Student: A helical aspartate of the target, a thioredoxin domain-containing protein, meets both chains of this antibody Fv.

The target is: MHRRKFILSAAALAIAGGAHAAYPAKTFTPAVWRSLRDTDKTVVMNFRATWSLTCQIKADLIADALAENPAYTDLTFLDVDWDTFGPSQMTQRLKVERRSTLLVMKNGDEVARLVNEPYARKVRALLDAALAA

The starting antibody is: VH: EVQLQESGPSLVKPSQTLSLTCSVTGDSITNSRWSWIRKFPGNKLEYMGYISFNGNTYYHPSLKSRISITRDTSKNQYYLQLNSVTTEDTATYYCARKDGRYWGQGTSVTVSS VL: DIVLTQSPATLSVTPGDSVSLSCRASQSILPQLHWYQQKSHESPRLLIKYADELNSGIPSRFSGSGSGTDFTLSINSVETEDFGMYFCQQKYSNTFTFGGGTKLEIK

Structure prediction before any mutation:
């Protein structure tokens, strides 16, 4: 996991989703998504843009939720870069229409979503739904 | 239970570097984000910055030319360096988990010739 | 930058009184505000998260309210252990600014 700059050592470049990581997460690629979607893992997809304050606040809320309730570490977090994958067919098929969307998927089914709404109670409710799935 | 403890010098001369250590027990520092905060004489609190899960840092803009926050995950410690200190850096320094739930006891640092 | 203005600077009360402390932000910060208590010779203690969520282990006489720019910490029936400093902190921007504090003291 890693960020922008970029003269990234040899460890870097796979990682950029981690450049501003507020919480441990995998970086979305089509290959990473294929490796996860057919498992029994509950995946929290965060469709986020680095320029978005709402995305930053929600990432901070997830990070603080993880600190308060370590049970959330059982979830798999997957950061989806909005500028790269927002217009993709995958995003269209999932009906994700804007950045700042949290989408919970398990076994190919949607469990929950939170569009925009940078509020701690709503983020925790989404994560609780993910744990219960 | 998470516990934090600051350590370092209580007296630093002007123009020197202030170096503090925060020792964390009860959890791995790679599981959260960790802050430095200071309290000036007169009870004013200032948020200085934090280090994240993967070692990335954020610094308050007023300090970014002088501050460094680093960590050693094998020792479960993170560190503050503040360069070129003046008497205005005299404060009690706290380490804390970024969510504000756990704080160290604080360490008093005086900058004086 | 976001400025948090706490008022009053000092509040003198008798144990058993109920009080409200104010924190006003220079711009909307949603409910991204925490409240802390700091007694003499102690570290800050997190009381309220996100404007109105009581932190685990904090007595129910403490409560918070507000959103946007105006926030209130309420203490129902002040106890002797409640005297000390109270600070608000914004969690909206990455400067994480604190207010100047309110001193709660015995009348």
């Amino acid at each position: 996991m890693h960020r922008r700059k970029f003269i990234l050592s040899a460890a870097a470049l796979a990682i950029a989703g981690g450049a501003h990581a507020a919480y441990p997460a995998k970086t979305f690629t089509p290959a990473v998504w294929r490796s996860l979607r057919d498992t029994d893992k509950t995946v929290v997809m965060n469709f986020r843009a680095t320029w978005s304050l709402t995305c930053q606040i929600k990432a901070d809320l997830i990070a603080d939720a993880l600190a308060e309730n370590p049970a959330y570490t059982d979830l798999t977090f997957l950061d989806v870069d909005w500028d790269t994958f927002g217009p993709s067919q995958m995003t269209q098929r999932l009906k994700v229409e804007r950045r700042s969307t949290l989408l919970v998927m398990k076994n190919g089914d949607e469990v929950a979503r939170l569009v925009n709404e940078p509020y701690a109670r709503k983020v925790r409710a989404l994560l609780d739904a993910a744990l219960a799935a | 239970e998470v516990q934090l403890q600051e350590s370092g010098p209580s007296l630093v001369k002007p123009s020197q570097t202030l170096s503090l250590t925060c020792s964390v027990t009860g959890d791995s520092i790679t599981n959260s984000r960790w802050s430095w905060i200071r309290k000036f004489p007169g009870n004013k609190l200032e948020y200085m910055g934090y280090i994240s899960f993967n070692g990335n840092t954020y610094y308050h803009p007023s300090l970014k030319s002088r501050i460094s926050i680093t960590r050693d995950t094998s020792k479960n410690q993170y560190y503050l360096q503040l360069n070129s200190v003046t008497t205005e850096d005299t404060a009690t320094y706290y380490c804390a988990r970024k969510d504000g739930r756990y704080w160290g006891q604080g360490t008093s640092v005086t900058v004086s010739s | 930058d976001i400025v948090l203005t706490q008022s009053p600077a000092t509040l003198s009360v008798t144990p058993g009184d109920s009080v409200s402390l104010s924190c006003r932000a220079s711009q909307s910060i949603l409910p991204q505000l925490h409240w802390y208590q700091q007694k003499s010779h102690e570290s800050p203690r997190l009381l309220i998260k996100y404007a109105d969520e009581l932190n685990s282990g904090i007595p129910s006489r403490f409560s918070g309210s507000g959103s946007g720019t105006d926030f209130t910490l309420s203490i129902n029936s002040v106890e002797t252990e409640d005297f000390g400093m109270y600070f608000c902190q914004q969690k909206y921007s990455n400067t994480f600014t604190f207010g100047g504090g309110t001193k709660l003291e015995i009348k």

How should I read the changes?

Tutor: Structures and outcomes alike are computed predictions about the interface, not measurements. Each design is compared with the parent, the best so far. Numbering is sequential along each chain, and residues without a chain label, like that aspartate, Asp64, are the target's.

Student: What about tyrosine in place of heavy-chain Asn54, which hydrogen-bonds to Gly18's backbone, and phenylalanine in place of light-chain Gln32, which touches Ile57?

Tutor: Predicted affinity is much lower, with no reliable pose. The rings may be too bulky.

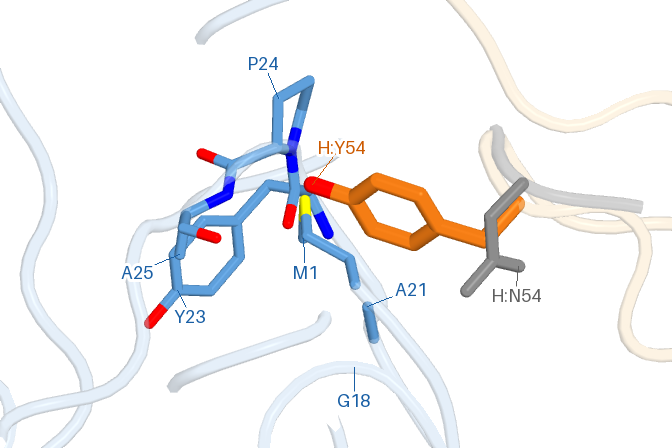
Tyrosine in place of heavy-chain Asn54 is overlaid near Gly18 and Ala21, with old side chain gray, new orange and target blue. The close-ups each come from a single predicted structure, whose polar contacts are dashed; some don't hold up in repeat predictions, and the text doesn't count them.

Student: And glycine in place of light-chain Lys49, which salt-bridges Glu68, with aspartate in place of light-chain Tyr92, which covers Leu53 and Ile57?

Tutor: That is expected to reduce affinity greatly. No clear pose emerges, perhaps because a charge pair and hydrophobic cover go together.

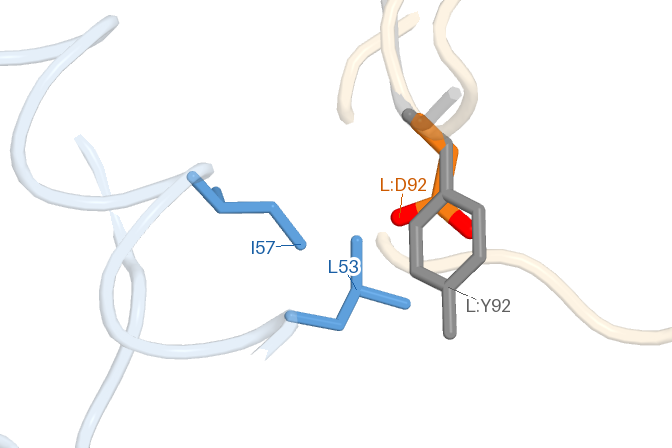
Aspartate in place of light-chain Tyr92 is overlaid near Leu53 and Ile57.

Student: Heavy-chain Arg33 salt-bridges Asp60 and Asp64, while heavy-chain Asp99 sits near like-charged Glu68. Suppose asparagine and tyrosine take their respective places?

Tutor: Predicted affinity decreases sharply, and placement becomes uncertain. Losing the bridges probably outweighs any relief from repulsion.

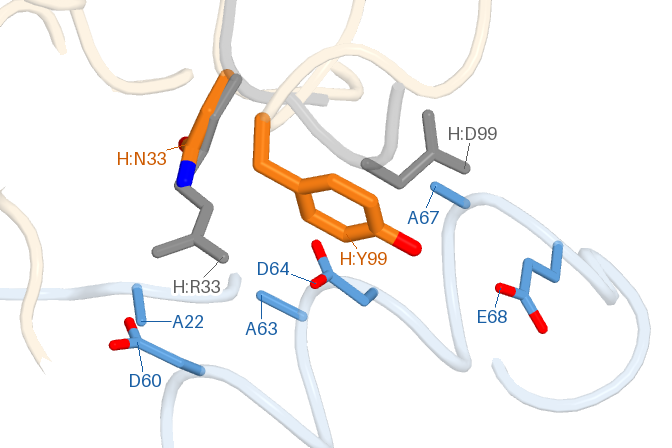
New heavy-chain Asn33 and Tyr99 are overlaid near Asp60, Asp64 and Glu68.

Student: What of leucine in place of heavy-chain Asn56, bonded to Gly18's backbone, methionine in place of light-chain Gln32, against Ile57, and arginine in place of light-chain Lys91, grazing Asp64?

Tutor: Predicted affinity is higher, and this becomes the parent. Leucine brushes Ala21, methionine spans Ile57 and Leu61, and arginine salt-bridges Asp64. Wider hydrophobic contact and charge pairing plausibly help, though no change is isolated.

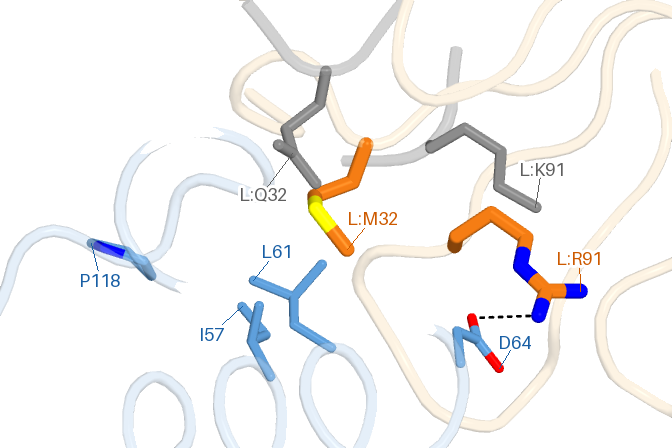
New light-chain Met32 and Arg91 appear with Ile57, Leu61 and Asp64.

Student: Heavy-chain Arg33 pairs with Asp60 and Asp64, heavy-chain Phe53 lines the Ala21 to Pro24 loop, and heavy-chain Arg97 touches Ala67. What about asparagine, leucine and phenylalanine in their respective places?

Tutor: The predicted effect is strongly negative, without a dependable pose. Removing two positive charges likely suits this acidic helix poorly.

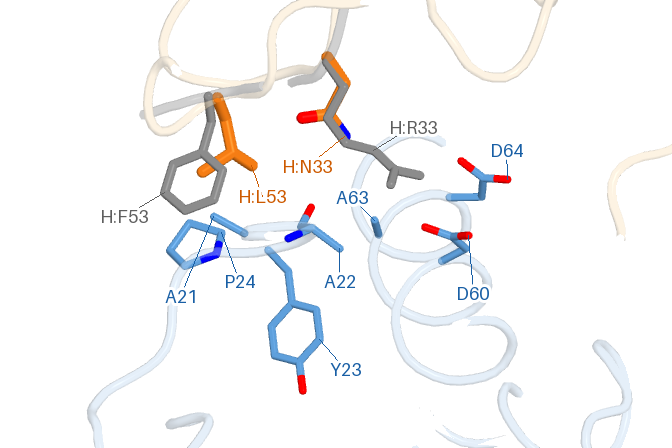
New heavy-chain Leu53 and Asn33 are overlaid near Tyr23, Asp60 and Asp64.

Student: And serine in place of heavy-chain Asn54, now grazing Ala21, with methionine in place of light-chain Leu30, against Tyr119?

Tutor: Predicted affinity is far lower, and the pose is unresolved. These modest contacts don't explain it.

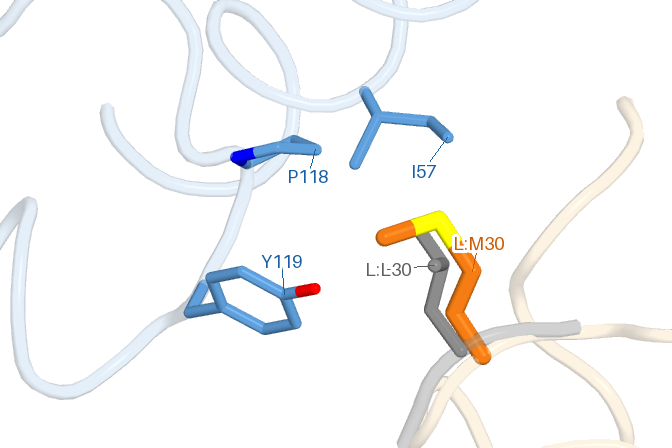
Methionine in place of light-chain Leu30 appears with Pro118 and Tyr119.

Student: Consider leucine in place of heavy-chain Phe53, on the loop, proline in place of heavy-chain Tyr59, without lasting contact, and serine in place of heavy-chain Asp99, against Asp64.

Tutor: Predicted affinity decreases greatly, with no trustworthy pose. Proline might distort CDR-H2 just as its ring contact goes.

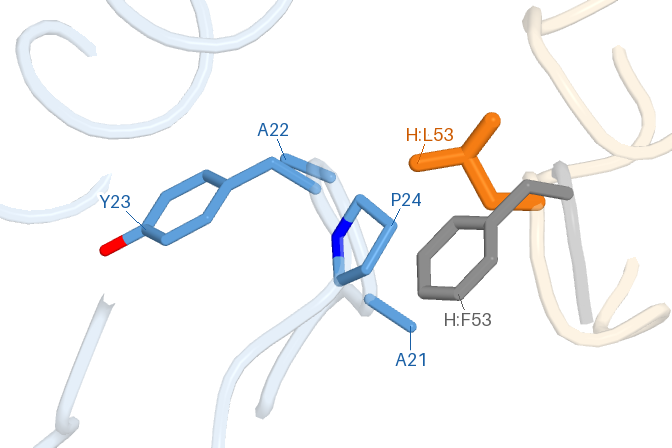
Leucine in place of heavy-chain Phe53 is overlaid beside Ala21 through Pro24.

Student: How about methionine in place of that same heavy-chain Phe53, and aspartate in place of light-chain Tyr92, on Leu53 and Ile57?

Tutor: The predicted effect is very negative. In a different pose, methionine touches only Ala22, while aspartate contacts Tyr119, hydrogen-bonds to Ala120 and salt-bridges Arg121. These contacts apparently cannot replace the aromatic packing.

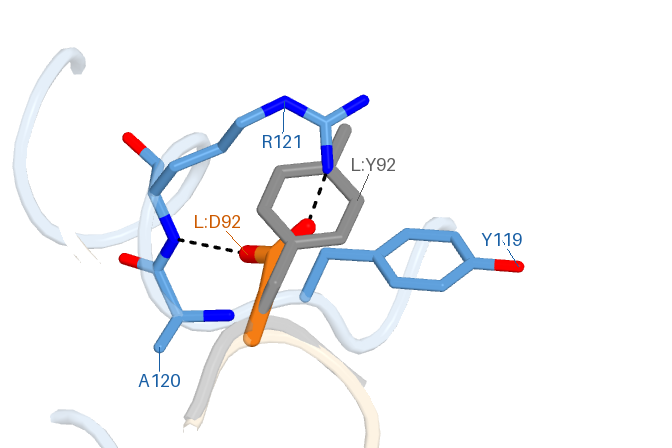
Aspartate in place of light-chain Tyr92 appears with Tyr119, Ala120 and Arg121, the parent overlaid on the new pose.

Student: And tyrosine in place of heavy-chain Phe53, along the loop, with aspartate in place of light-chain Asn94, skimming Gln56?

Tutor: Predicted affinity increases, so both carry forward. Tyrosine keeps the packing and hydrogen-bonds to Tyr23's backbone, which may contribute; aspartate still skims Gln56. Elsewhere, heavy-chain Lys98 gains a salt bridge to Asp60, and light-chain Leu30 loosens from Tyr119.

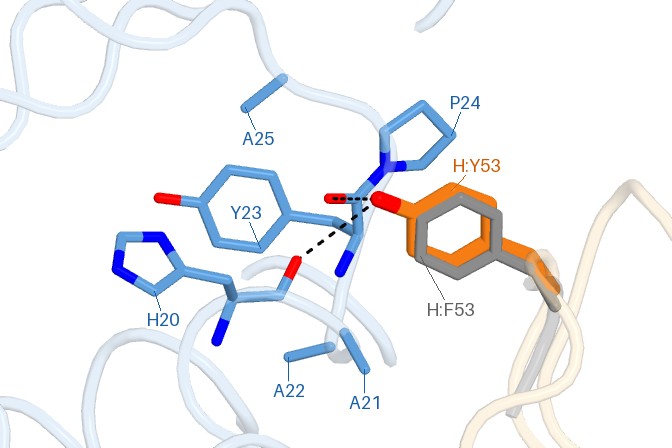
Tyrosine in place of heavy-chain Phe53 appears beside His20 through Ala25.

Student: What about glutamate in place of heavy-chain Leu56, resting on Ala21, and asparagine in place of light-chain Phe96, scarcely reaching Asp60?

Tutor: This is expected to enhance affinity and becomes the parent. Glutamate hydrogen-bonds to Ala21's backbone, asparagine makes no persistent contact, and the heavy-chain Lys98 bridge disappears. The new backbone bond may outweigh that loss.

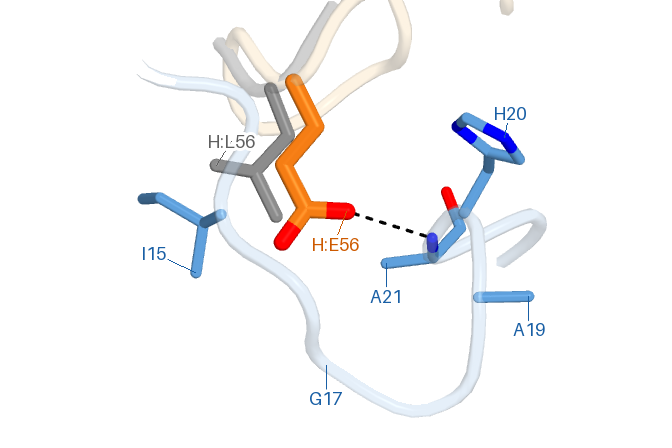
Glutamate in place of heavy-chain Leu56 appears with His20 and Ala21.

Student: And glycine in place of light-chain Pro31, against Tyr119, with isoleucine in place of light-chain Tyr92, over Leu53 and Ile57?

Tutor: Predicted affinity is about unchanged, and the parent stays. Glycine loses Tyr119, but isoleucine retains Ile57, perhaps supplying enough hydrophobic cover.

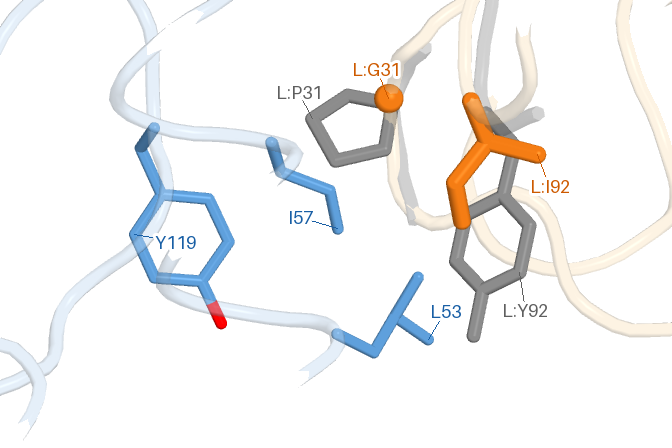
New light-chain Ile92 and Gly31 appear with Leu53, Ile57 and Tyr119.

Student: Heavy-chain Tyr53 holds the loop, heavy-chain Tyr58 rests on His20, and light-chain Leu30 grazes Ile57, Pro118 and Tyr119. Suppose leucine, glutamate and asparagine take their respective places?

Tutor: Predicted affinity is much lower. Leucine keeps only Tyr23 and Pro24, glutamate hydrogen-bonds to His20, and asparagine brushes Tyr119. Heavy-chain Ser52 loses its bond to Ala21, so the loop's grip probably weakens despite new packing nearby.

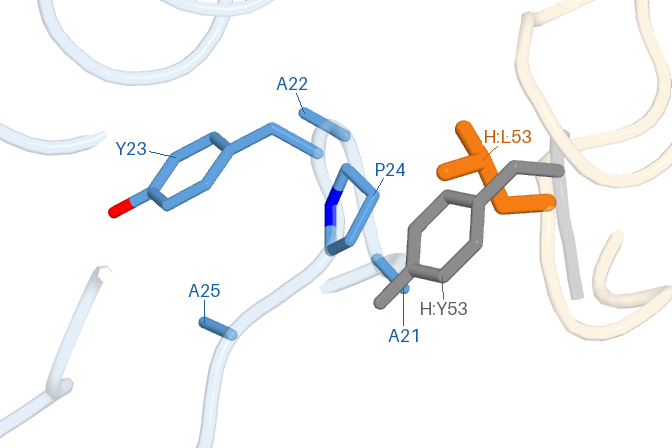
Leucine in place of heavy-chain Tyr53 appears beside Ala21 through Ala25.

Student: What of phenylalanine in place of heavy-chain Tyr53, bonded to Tyr23, asparagine in place of heavy-chain Glu56, bonded to Ala21, and glutamate in place of light-chain Pro31, on Tyr119?

Tutor: Together they are expected to reduce affinity sharply. The pose shifts, asparagine merely grazes His20, and glutamate skims Tyr119. Both backbone bonds vanish, a possible cause.

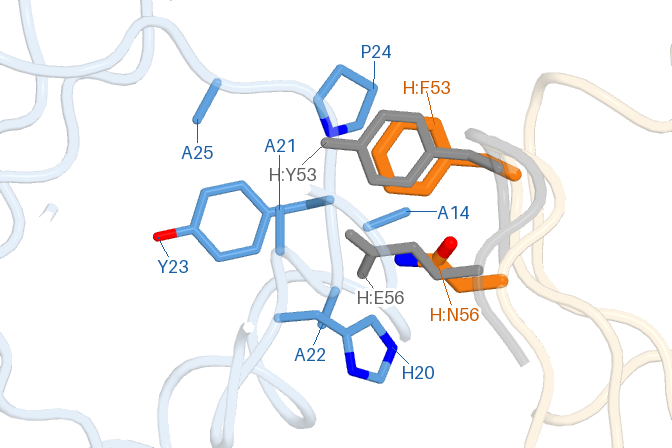
New heavy-chain Phe53 and Asn56 appear with His20, Ala21 and Tyr23.

Student: Light-chain Tyr50 touches Leu61 and Ala120 and hydrogen-bonds to Asp64, while light-chain Asp52 salt-bridges Arg121. What about lysine in place of each?

Tutor: Predicted affinity decreases steeply, leaving no convincing pose. Arg121 and Arg124 probably repel the added charges, and the ring is gone.

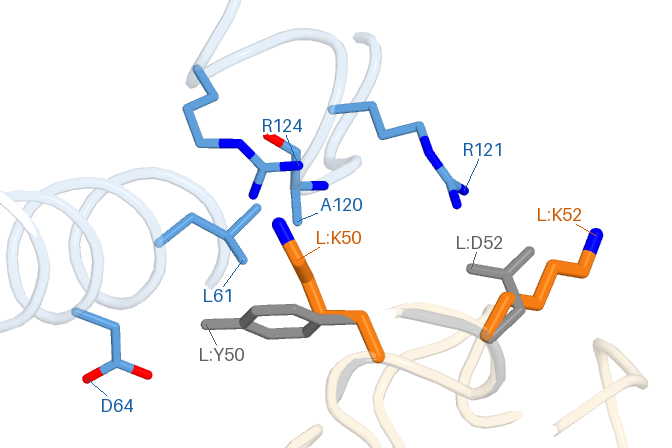
New light-chain Lys50 and Lys52 are overlaid near Leu61, Asp64 and Arg121.

Student: Consider histidine in place of heavy-chain Tyr50, grazing His20, methionine in place of heavy-chain Glu56, bonded to Ala21, and lysine in place of heavy-chain Asp99, against Asp64.

Tutor: The predicted effect is strongly negative, with placement uncertain. Methionine cannot reproduce glutamate's hydrogen bond, and lysine might crowd the arginines already around Asp64.

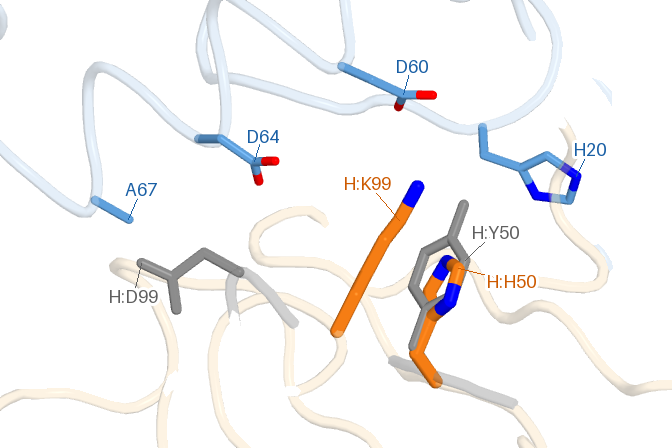
New heavy-chain Lys99 and His50 are overlaid near His20, Asp60 and Asp64.

Student: And histidine in place of heavy-chain Tyr53 with tyrosine in place of heavy-chain Glu56, both currently bonded to the loop's backbone?

Tutor: Predicted affinity is lower. Histidine hydrogen-bonds to Ala21 but loses Ala22 and the Tyr23 bond; tyrosine lies against Gly17, Gly18 and Ala21. The compensation seems incomplete.

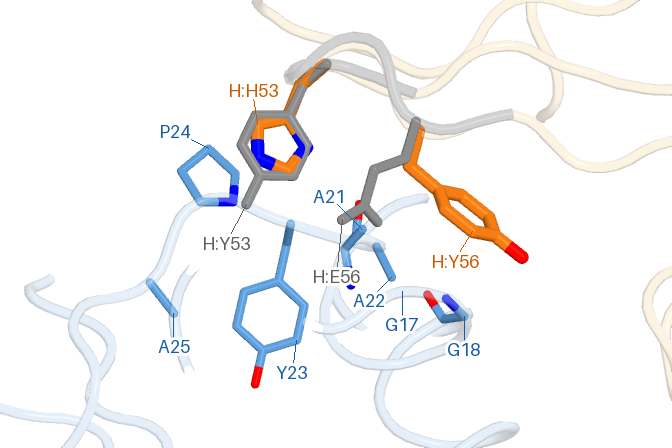
New heavy-chain His53 and Tyr56 appear with Gly18, Ala21 and Tyr23.

Student: What about just phenylalanine in place of heavy-chain Tyr53, bonded to Tyr23, and glutamate in place of light-chain Pro31, on Tyr119?

Tutor: Predicted affinity is essentially level, so the parent stays. Both keep their packing, and the hydroxyl's bond appears dispensable. The earlier design with these changes differs only by asparagine in place of heavy-chain Glu56, implicating that change in its large predicted loss.

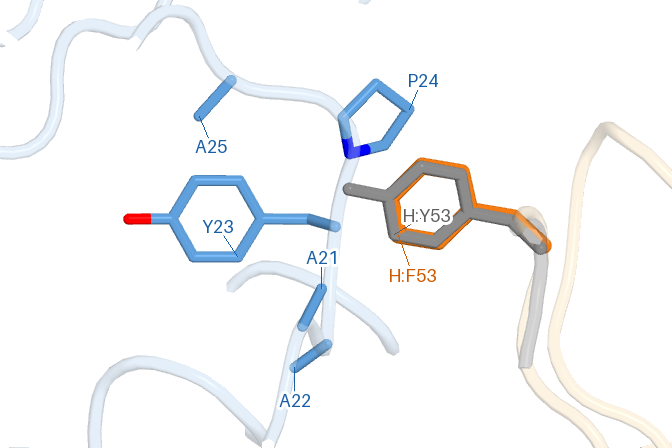
Phenylalanine in place of heavy-chain Tyr53 appears beside Ala21 through Ala25.

Student: Which design is best overall?

Tutor: The one carrying heavy-chain Tyr53 and Glu56 with light-chain Met32, Arg91, Asp94 and Asn96. Its interface is confidently modelled, and predicted affinity is far higher than at the start.

Its sequence is: VH: EVQLQESGPSLVKPSQTLSLTCSVTGDSITNSRWSWIRKFPGNKLEYMGYISYNGETYYHPSLKSRISITRDTSKNQYYLQLNSVTTEDTATYYCARKDGRYWGQGTSVTVSS VL: DIVLTQSPATLSVTPGDSVSLSCRASQSILPMLHWYQQKSHESPRLLIKYADELNSGIPSRFSGSGSGTDFTLSINSVETEDFGMYFCQQRYSDTNTFGGGTKLEIK

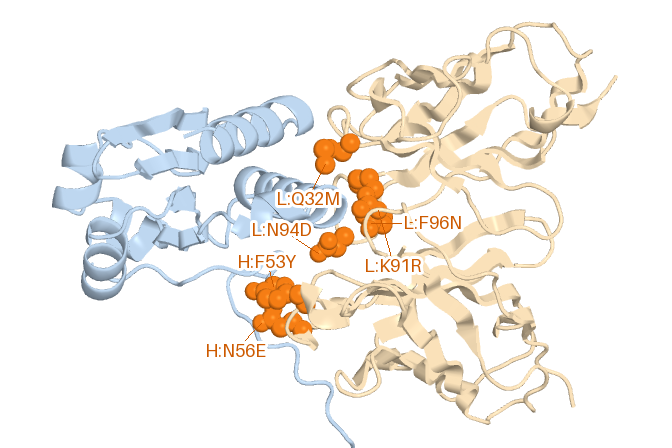
The whole complex shows the target pale blue and the antibody pale orange, with changed side chains as orange spheres.

Student: What does this target want?

Tutor: The predictions favor matched charges: heavy-chain Arg33 facing Asp60 and Asp64, light-chain Arg91 facing Asp64, light-chain Lys49 facing Glu68, and acids at light-chain positions 52 and 53 facing Arg121 and Arg124. They favor hydrophobic cover over Ile57 and Leu61, from light-chain Met32, light-chain Tyr50 and tyrosine or isoleucine at light-chain position 92. For the Ala21 loop, they prefer tyrosine or phenylalanine at heavy-chain position 53, together with heavy-chain Glu56.

They disfavor removing or reversing those charges, shrinking the ring on the loop, or putting aspartate over the hydrophobic patch. Because the changes come in groups, most of these single-position preferences remain inferences.